Engineer: The target, a bacterial DNA-binding protein, ends on an aspartate, the last of three in a row. The binder is a nanobody, numbered sequentially along its chain rather than by an antibody scheme.

Target: MKTHTSLRQRFGARVRQLRKEKTDLSQEAFADKVGFARSYFGRVETGKANPSLDAIQTIAEGLGVEVSALFEDDD

Starting nanobody: EVQLVESGGGLVQPGGSLRLSCAASQFSIDDHVYIGWVRRAPGKGEELVARIRPSKGKTYYADSVKGRFTISADISKNTAYLQMNSLRVEDTAVYYCAKALIATTDPSLFDIWGQGTLVTVSS

A model of the two together, with the target as the first chain:
């Protein structure tokens, strides 16, 4: 028996983790900071959006991390 | 629906042992997922005491339980376990099994939670 844990879901969870670790910003405040619609960024963090490479770069810059950090598994 | 169901809580004397079980349904613990045990004692916040990634066997323990608690998983039964030895009064809490998609110690990043099972350590 296997579930499907999508890349979008893992990416969204990682973005939320880094937002909480690297900033004190709420989901909405972070979206405002980087120029995303609040609903769009909400969907990114829940794995319901498919962000472009440009959006991923914008997220990394807003978090102050390298793009590679968004794809790391810290275990 | 995706569920986690805990069992095995109870009353035990200090120095005793208990084994908690966390049965998963509607998803496989052999996927890219983490299963953790989070406890909440009266008047305290939530503490992740142990976490396992069953597909890799990788574990994490809070300093408060290292050497006393062991987390494990049986993929064929889709179940995670917490063996709690050398129990102390301060281990008294409601213990929740929870699932996350990433390695984390932050309880707010766990997305699916069980109902909790009470562990009381008292003489």
């Amino acid at each position: 028996m296997k579930t499907h844990t999508s890349l979008r879901q893992r990416f969204g969870a990682r973005v939320r983790q880094l937002r909480k670790e690297k900033t004190d910003l709420s989901q909405e405040a972070f979206a405002d900071k980087v120029g995303f619609a609040r609903s769009y960024f909400g969907r990114v963090e829940t794995g319901k959006a498919n962000p472009s490479l440009d959006a991923i770069q914008t997220i990394a810059e807003g978090l102050g991390v390298e793009v590679s950090a968004l794809f790391e598994d810290d275990d | 629906e995706v569920q986690l169901v805990e069992s095995g809580g109870g009353l035990v004397q200090p120095g005793g042992s208990l084994r908690l079980s966390c049965a998963a349904s509607q998803f496989s613990i052999d996927d890219h997922v983490y299963i953790g045990w989070v406890r909440r004692a009266p008047g305290k916040g939530e503490e992740l005491v142990a976490r396992i990634r069953p597909s890799k066997g990788k574990t994490y323990y809070a300093d408060s339980v290292k050497g006393r608690f062991t987390i494990s998983a049986d993929i064929s039964k889709n179940t995670a376990y917490l063996q709690m030895n050398s129990l102390r009064v301060e281990d008294t809490a409601v213990y929740y099994c929870a699932k996350a998609l990433i390695a984390t110690t932050d309880p707010s990043l766990f997305d699916i939670w069980g109902q909790g099972t009470l562990v009381t350590v008292s003489s």

Analyst: The structures and binding effects here are all computed, so they are plausible guesses rather than measurements. Each variant mutates the parent, meaning the best nanobody so far.

Engineer: What's the predicted binding outcome of tyrosine in place of Phe27 in CDR1, with tryptophan in place of Leu109 in CDR3?

Analyst: A reduction, so the start remains the parent. Both mutations add bulk, but neither design docks reliably enough for contacts to explain the result.

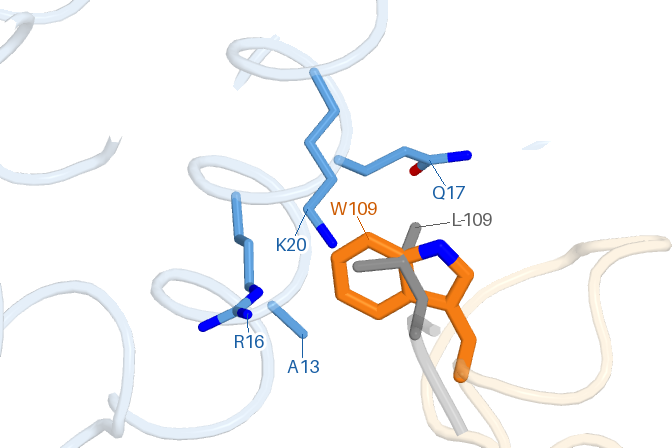
Tryptophan in place of Leu109, with the old side chain gray, the new one orange, and target residues Ala13, Arg16, Gln17 and Lys20 blue. Dashes in these pictures mark polar contacts in a single prediction; the description keeps to bonds found in a majority of the models.

Engineer: Is the variant with arginine in place of Leu101, in CDR3, worse at binding than the parent?

Analyst: Yes, it's predicted to be worse. A hydrophobic side chain becomes long and charged, but with both poses uncertain, the cause stays open.

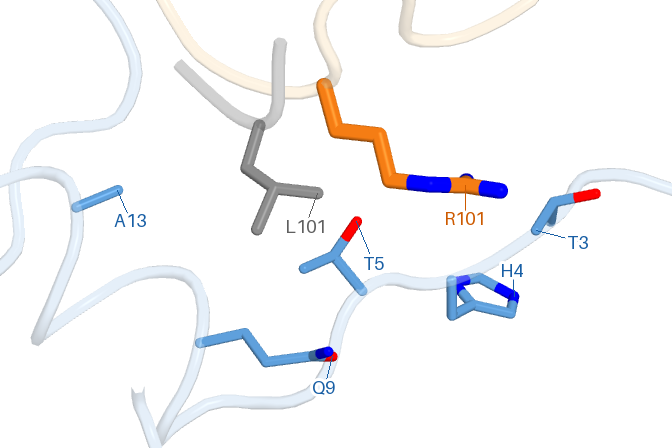
Arginine in place of Leu101, near target Thr5, Gln9 and Ala13.

Engineer: Hypothetically, would arginine in place of Tyr34, in CDR1, make binding worse or better?

Analyst: Better, by prediction, and this becomes the parent. The nanobody now takes a definite pose, with Arg34 forming salt bridges to the target's Asp73 and Asp75. Arginine supplies a positive charge that tyrosine lacks, which probably anchors the acidic tail.

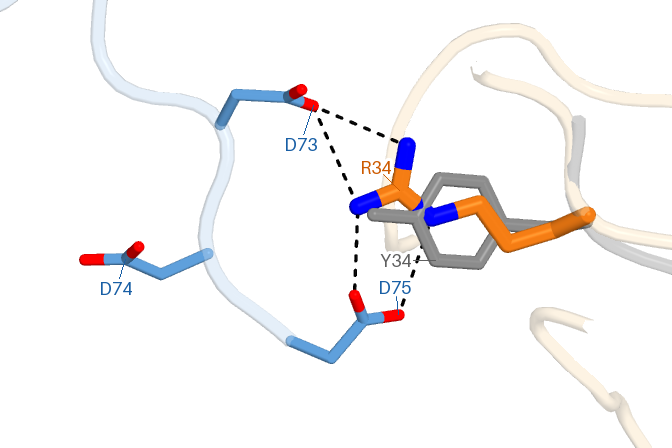
Arginine in place of Tyr34, near target Asp73, Asp74 and Asp75.

Engineer: Is the interaction likely to be reinforced by histidine in place of Leu101 and glutamine in place of Leu109?

Analyst: No, likely undermined severely. In the parent, Leu101 rests against the target's Thr5, Gln9, Arg10 and Ala13, and Leu109 against its Arg16 and Gln17. The variant has no dependable pose. Polar replacements may cover this mostly helical surface poorly, though neither can be blamed individually.

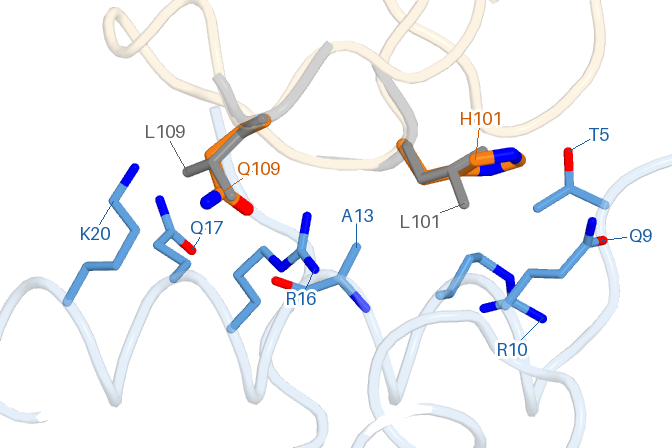
Histidine in place of Leu101 and glutamine in place of Leu109, overlaid on the parent's pose near target Gln9, Arg10, Ala13, Arg16 and Gln17.

Engineer: What happens to binding with isoleucine in place of Arg34?

Analyst: A large predicted reduction, so arginine stays. Isoleucine cannot make the salt bridges to the target's Asp73 and Asp75, and the pose becomes uncertain, as it is with tyrosine. That suggests charge matters here.

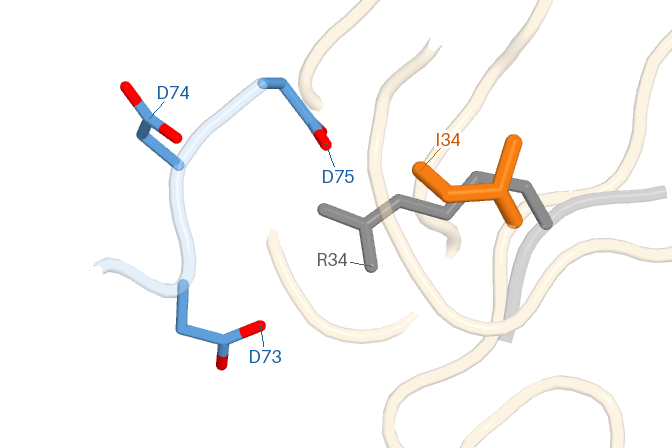
Isoleucine in place of Arg34, near target Asp73, Asp74 and Asp75.

Engineer: Does the variant with glycine in place of Gln26 in CDR1 and lysine in place of Arg53 in CDR2 bind worse than the parent?

Analyst: Yes, it's modelled as worse, and its placement is unclear. The parent's Gln26 has no consistent contact, while Arg53 forms salt bridges with the target's Asp73 and Asp75 and a hydrogen bond to the Asp73 backbone. Lysine keeps the charge but changes the geometry, and glycine may loosen its loop; either could be responsible.

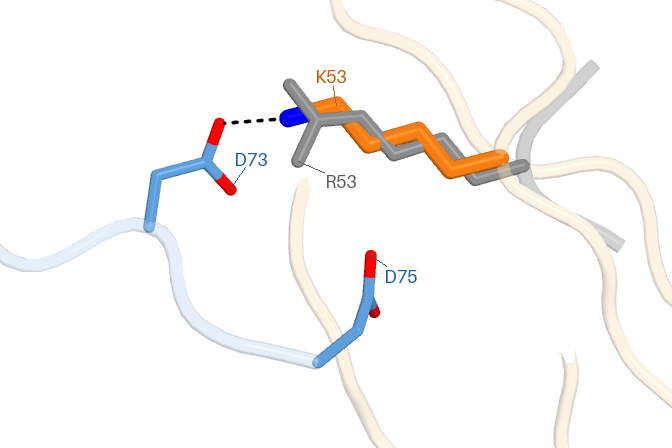
Lysine in place of Arg53, near target Asp73 and Asp75.

Engineer: Would aspartate in place of His32 in CDR1, with asparagine in place of Arg53, make binding worse or better?

Analyst: Better in the prediction, and both carry forward. Asn53 trades the salt bridges for a hydrogen bond to the target's Asp75. Where His32 leans on the target's Arg10, Asp32 hydrogen-bonds to it through the backbone, as the nanobody's Asp31 and Leu101 now do. Together, these changes apparently outweigh placing Asp32 near the target's similarly charged Asp73.

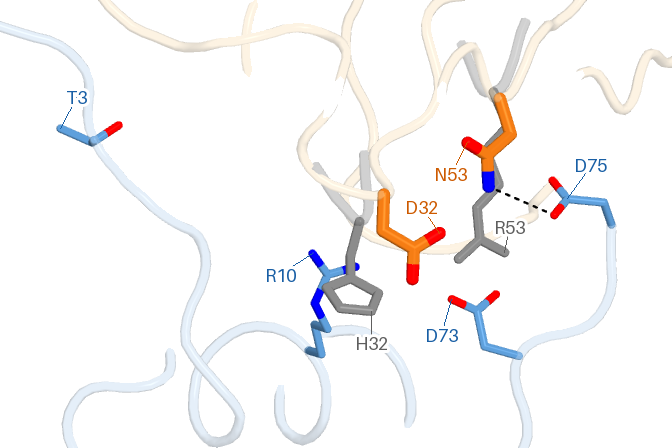
Asparagine in place of Arg53 and aspartate in place of His32, near target Arg10, Asp73 and Asp75.

Engineer: Is aspartate in place of Leu109 likely to reinforce the interaction?

Analyst: No, it likely undermines it. Leucine lies against the target's Arg16 and Gln17, whereas aspartate forms salt bridges with its Arg16 and Lys20. Exposed charge pairs compete with water, so they may not repay the lost nonpolar contact. Leucine stays.

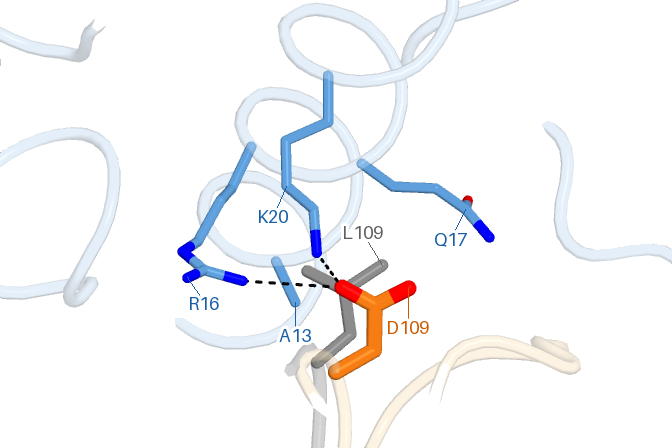
Aspartate in place of Leu109, near target Arg16, Gln17 and Lys20.

Engineer: What's the binding outcome of histidine in place of Arg51 and glutamate in place of Lys58, both in CDR2?

Analyst: A steep computed reduction, leaving no trustworthy pose. The parent's Arg51 grazes the target's Asp75, and Lys58 sits against it. The mutations jointly make this loop more negative, which plausibly repels the tail.

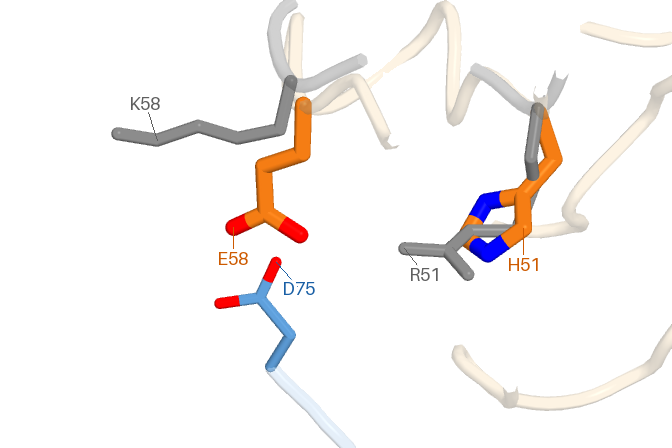
Glutamate in place of Lys58 and histidine in place of Arg51, near target Asp75.

Engineer: Is the variant with tyrosine in place of Leu109 a worse binder than the parent?

Analyst: Yes, it's predicted to be far worse. Leucine's fit against the target's Arg16 and Gln17 gives way to an unsettled complex. A large, rigid ring may not suit that space.

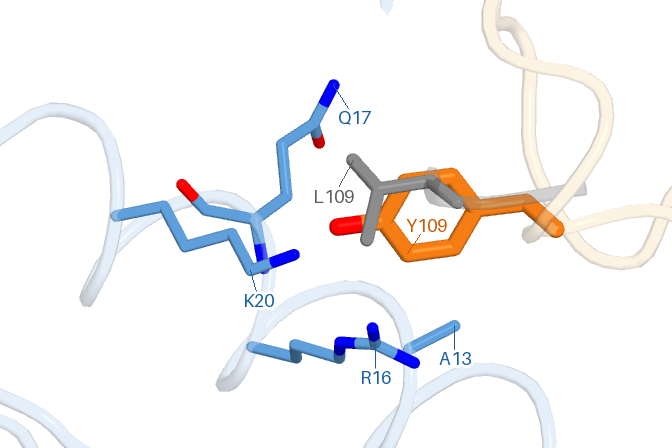
Tyrosine in place of Leu109, near target Arg16, Gln17 and Lys20.

Engineer: Hypothetically, would valine in place of Ile102, in CDR3, weaken binding or strengthen it?

Analyst: It's expected to strengthen it, and valine joins the parent. One carbon smaller, it keeps isoleucine's contacts with the target's Ala13, Arg14 and Gln17 but no longer touches Asp73. The nanobody's Lys56 gains a salt bridge to that aspartate and Leu109 reaches the target's Lys20, while Leu101 and Ala103 lose backbone hydrogen bonds. The benefit may come from the interface resettling.

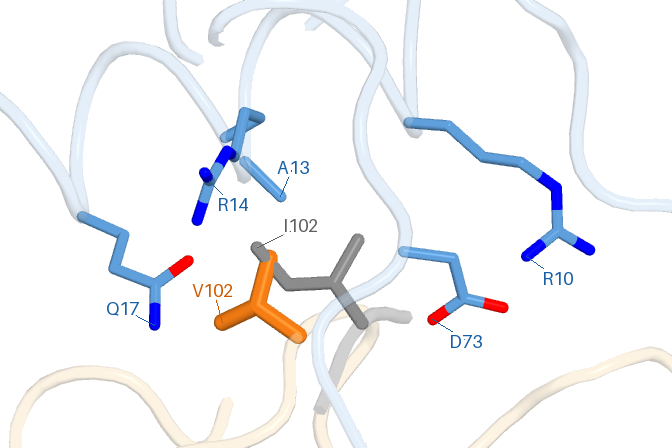
Valine in place of Ile102, near target Ala13, Arg14, Gln17 and Asp73.

Engineer: Is the interaction likely to be reinforced by alanine in place of Asp106, in CDR3?

Analyst: No, likely undermined, so aspartate stays. Asp106 only brushes the target's Lys20, and alanine makes no lasting contact. Opposite charges attract without tight packing, which could explain the loss.

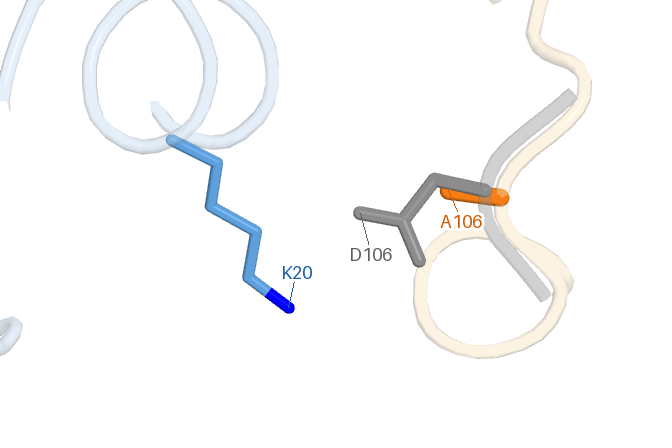
Alanine in place of Asp106, near target Lys20.

Engineer: What's the outcome for binding of histidine in place of Asp32 and tyrosine in place of Lys58?

Analyst: A predicted improvement, and both are kept. Asp32 has a salt bridge to the target's Arg10 but sits near its negative Asp73 and Asp75. Histidine avoids that repulsion, hydrogen-bonds to Arg10 and nestles against it and the target's Thr5, while the nanobody's Asp31 shifts from Arg10 toward Thr5. Tyr58 lies against Asp75, as lysine does. The two mutations' contributions can't be separated.

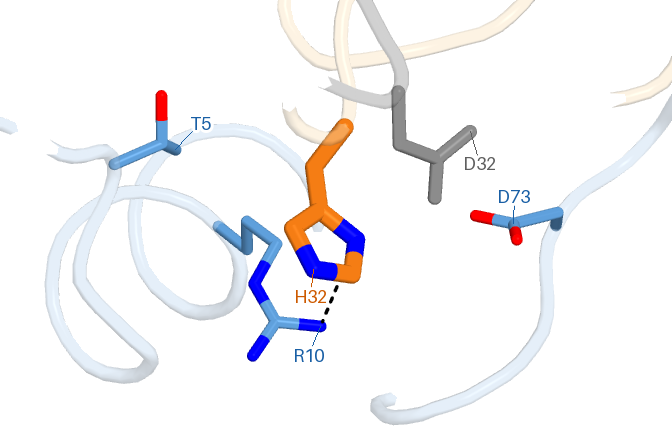
Histidine in place of Asp32, near target Thr5, Arg10 and Asp73.

Engineer: Is binding worse than the parent's with tyrosine in place of Leu101?

Analyst: Yes, worse as modelled. Tyrosine retains leucine's contacts with the target's Thr5, Gln9 and Ala13, adds Arg10, and hydrogen-bonds to Gln9. The contacts alone don't explain the decline.

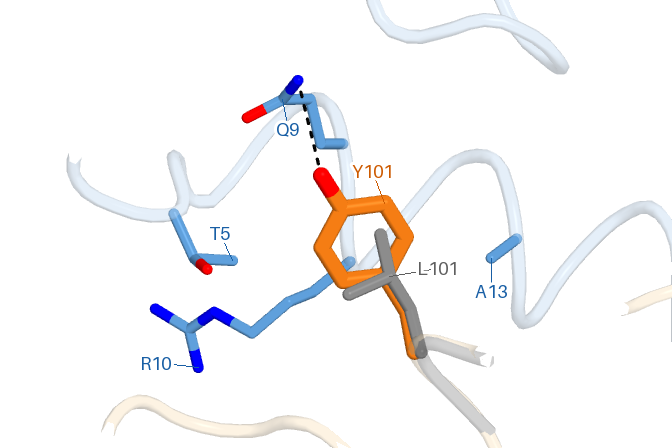
Tyrosine in place of Leu101, near target Thr5, Gln9, Arg10 and Ala13.

Engineer: Would threonine in place of Val102 make this a worse binder or a better one?

Analyst: Far worse, by prediction. Threonine still meets the target's Ala13 and Gln17 but loses Arg14. It has nearly valine's shape, with a hydroxyl replacing a methyl, so the likely cost is putting a polar group where the helix favors carbon.

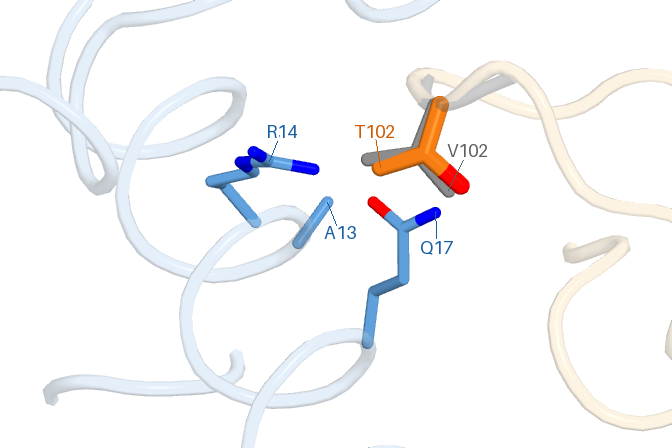
Threonine in place of Val102, near target Ala13, Arg14 and Gln17.

Engineer: Are glycine in place of Gln26 and glycine in place of Asp30, both in CDR1, likely to reinforce the interaction?

Analyst: No, they likely undermine it. In this parent, Gln26 hydrogen-bonds to the target's Met1 backbone and to Thr3; glycine keeps only a bond between backbones with Thr3. Position 30 has no stable contact either way. Lost bonds or a floppier loop could be responsible.

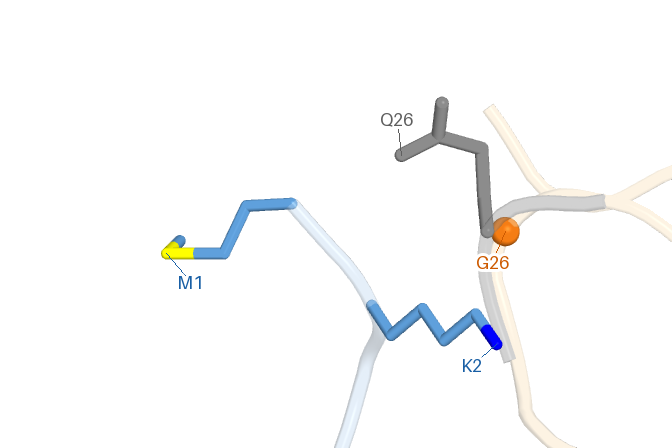
Glycine in place of Gln26, near target Met1 and Lys2.

Engineer: What does glutamate in place of Arg34 do to binding?

Analyst: It brings a large predicted reduction. A negative charge replaces the partner of the target's Asp73 and Asp75, and no convincing pose remains. Together with tyrosine and isoleucine, this points to a need for positive charge.

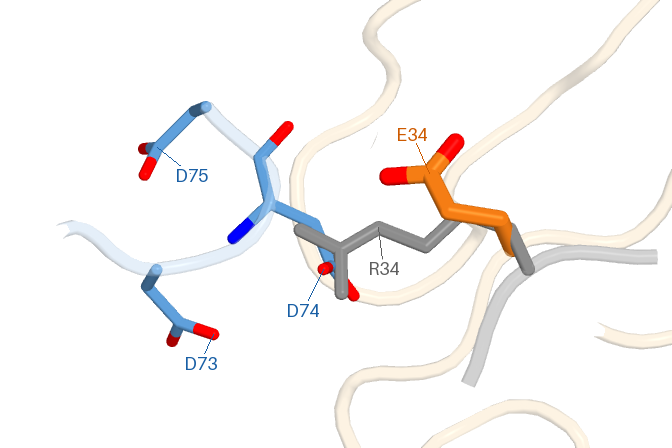
Glutamate in place of Arg34, near target Asp73, Asp74 and Asp75.

Engineer: Is the variant with phenylalanine in place of Leu101 worse at binding than the parent?

Analyst: Yes, it's computed to be worse. The ring adds the target's Arg10 to leucine's contacts with Thr5, Gln9 and Ala13. Since tyrosine also loses, ring size or shape is a likelier problem than the hydroxyl.

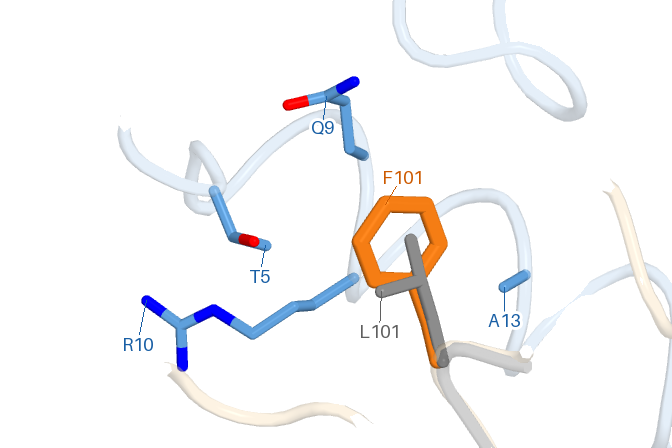
Phenylalanine in place of Leu101, near target Thr5, Gln9, Arg10 and Ala13.

Engineer: Hypothetically, would glycine in place of Gln26 with proline in place of His32 make binding worse or better?

Analyst: Worse in the prediction, so the parent stands. Gly26 merely skims the target's Met1 and Thr3, without glutamine's hydrogen bonds. Pro32 still touches the target's Arg10 but loses histidine's hydrogen bond there and its Thr5 contact, and the nanobody's Asp31 also releases Thr5. Either mutation may disturb CDR1.

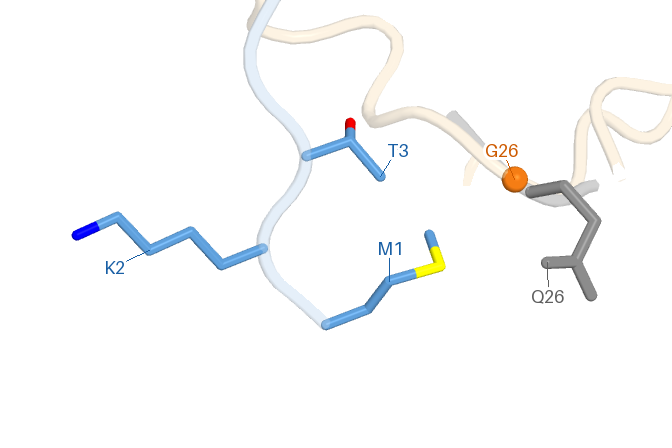
Glycine in place of Gln26, near target Met1, Lys2 and Thr3.

Engineer: Which design ranks best overall?

Analyst: The one carrying Arg34, Asn53, Tyr58 and Val102, with His32 as in the start. It has a confidently modelled interface and is predicted to bind far better than the starting nanobody.

Its sequence: EVQLVESGGGLVQPGGSLRLSCAASQFSIDDHVRIGWVRRAPGKGEELVARINPSKGYTYYADSVKGRFTISADISKNTAYLQMNSLRVEDTAVYYCAKALVATTDPSLFDIWGQGTLVTVSS

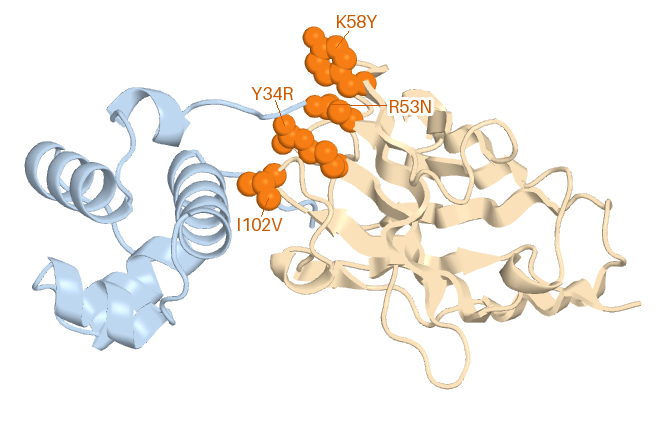
The whole final complex, with the target pale blue, the nanobody pale orange, and side chains that differ from the start as orange spheres.

Engineer: What does this target want from a binder?

Analyst: At the acidic tail, the predictions favor arginine at nanobody position 34, bridging the target's Asp73 and Asp75. The nanobody's Asn53 and Tyr58 add a hydrogen bond and packing there, though each arrives alongside another mutation.

Along the helix, they favor modest aliphatic side chains on the nanobody, namely Leu101, Val102 and Leu109, with Asp106 and Ser108 engaging the target's Lys20. Toward the target's amino terminus, they favor a CDR1 that hydrogen-bonds through Gln26, Ser28, Asp31 and His32.

They disfavor losing the charge at 34 or 106, aromatic or charged replacements at 101 and 109, and a hydroxyl at 102. Less certainly, because those mutations come in pairs, they also disfavor a more acidic CDR2 and glycine or proline substitutions in CDR1.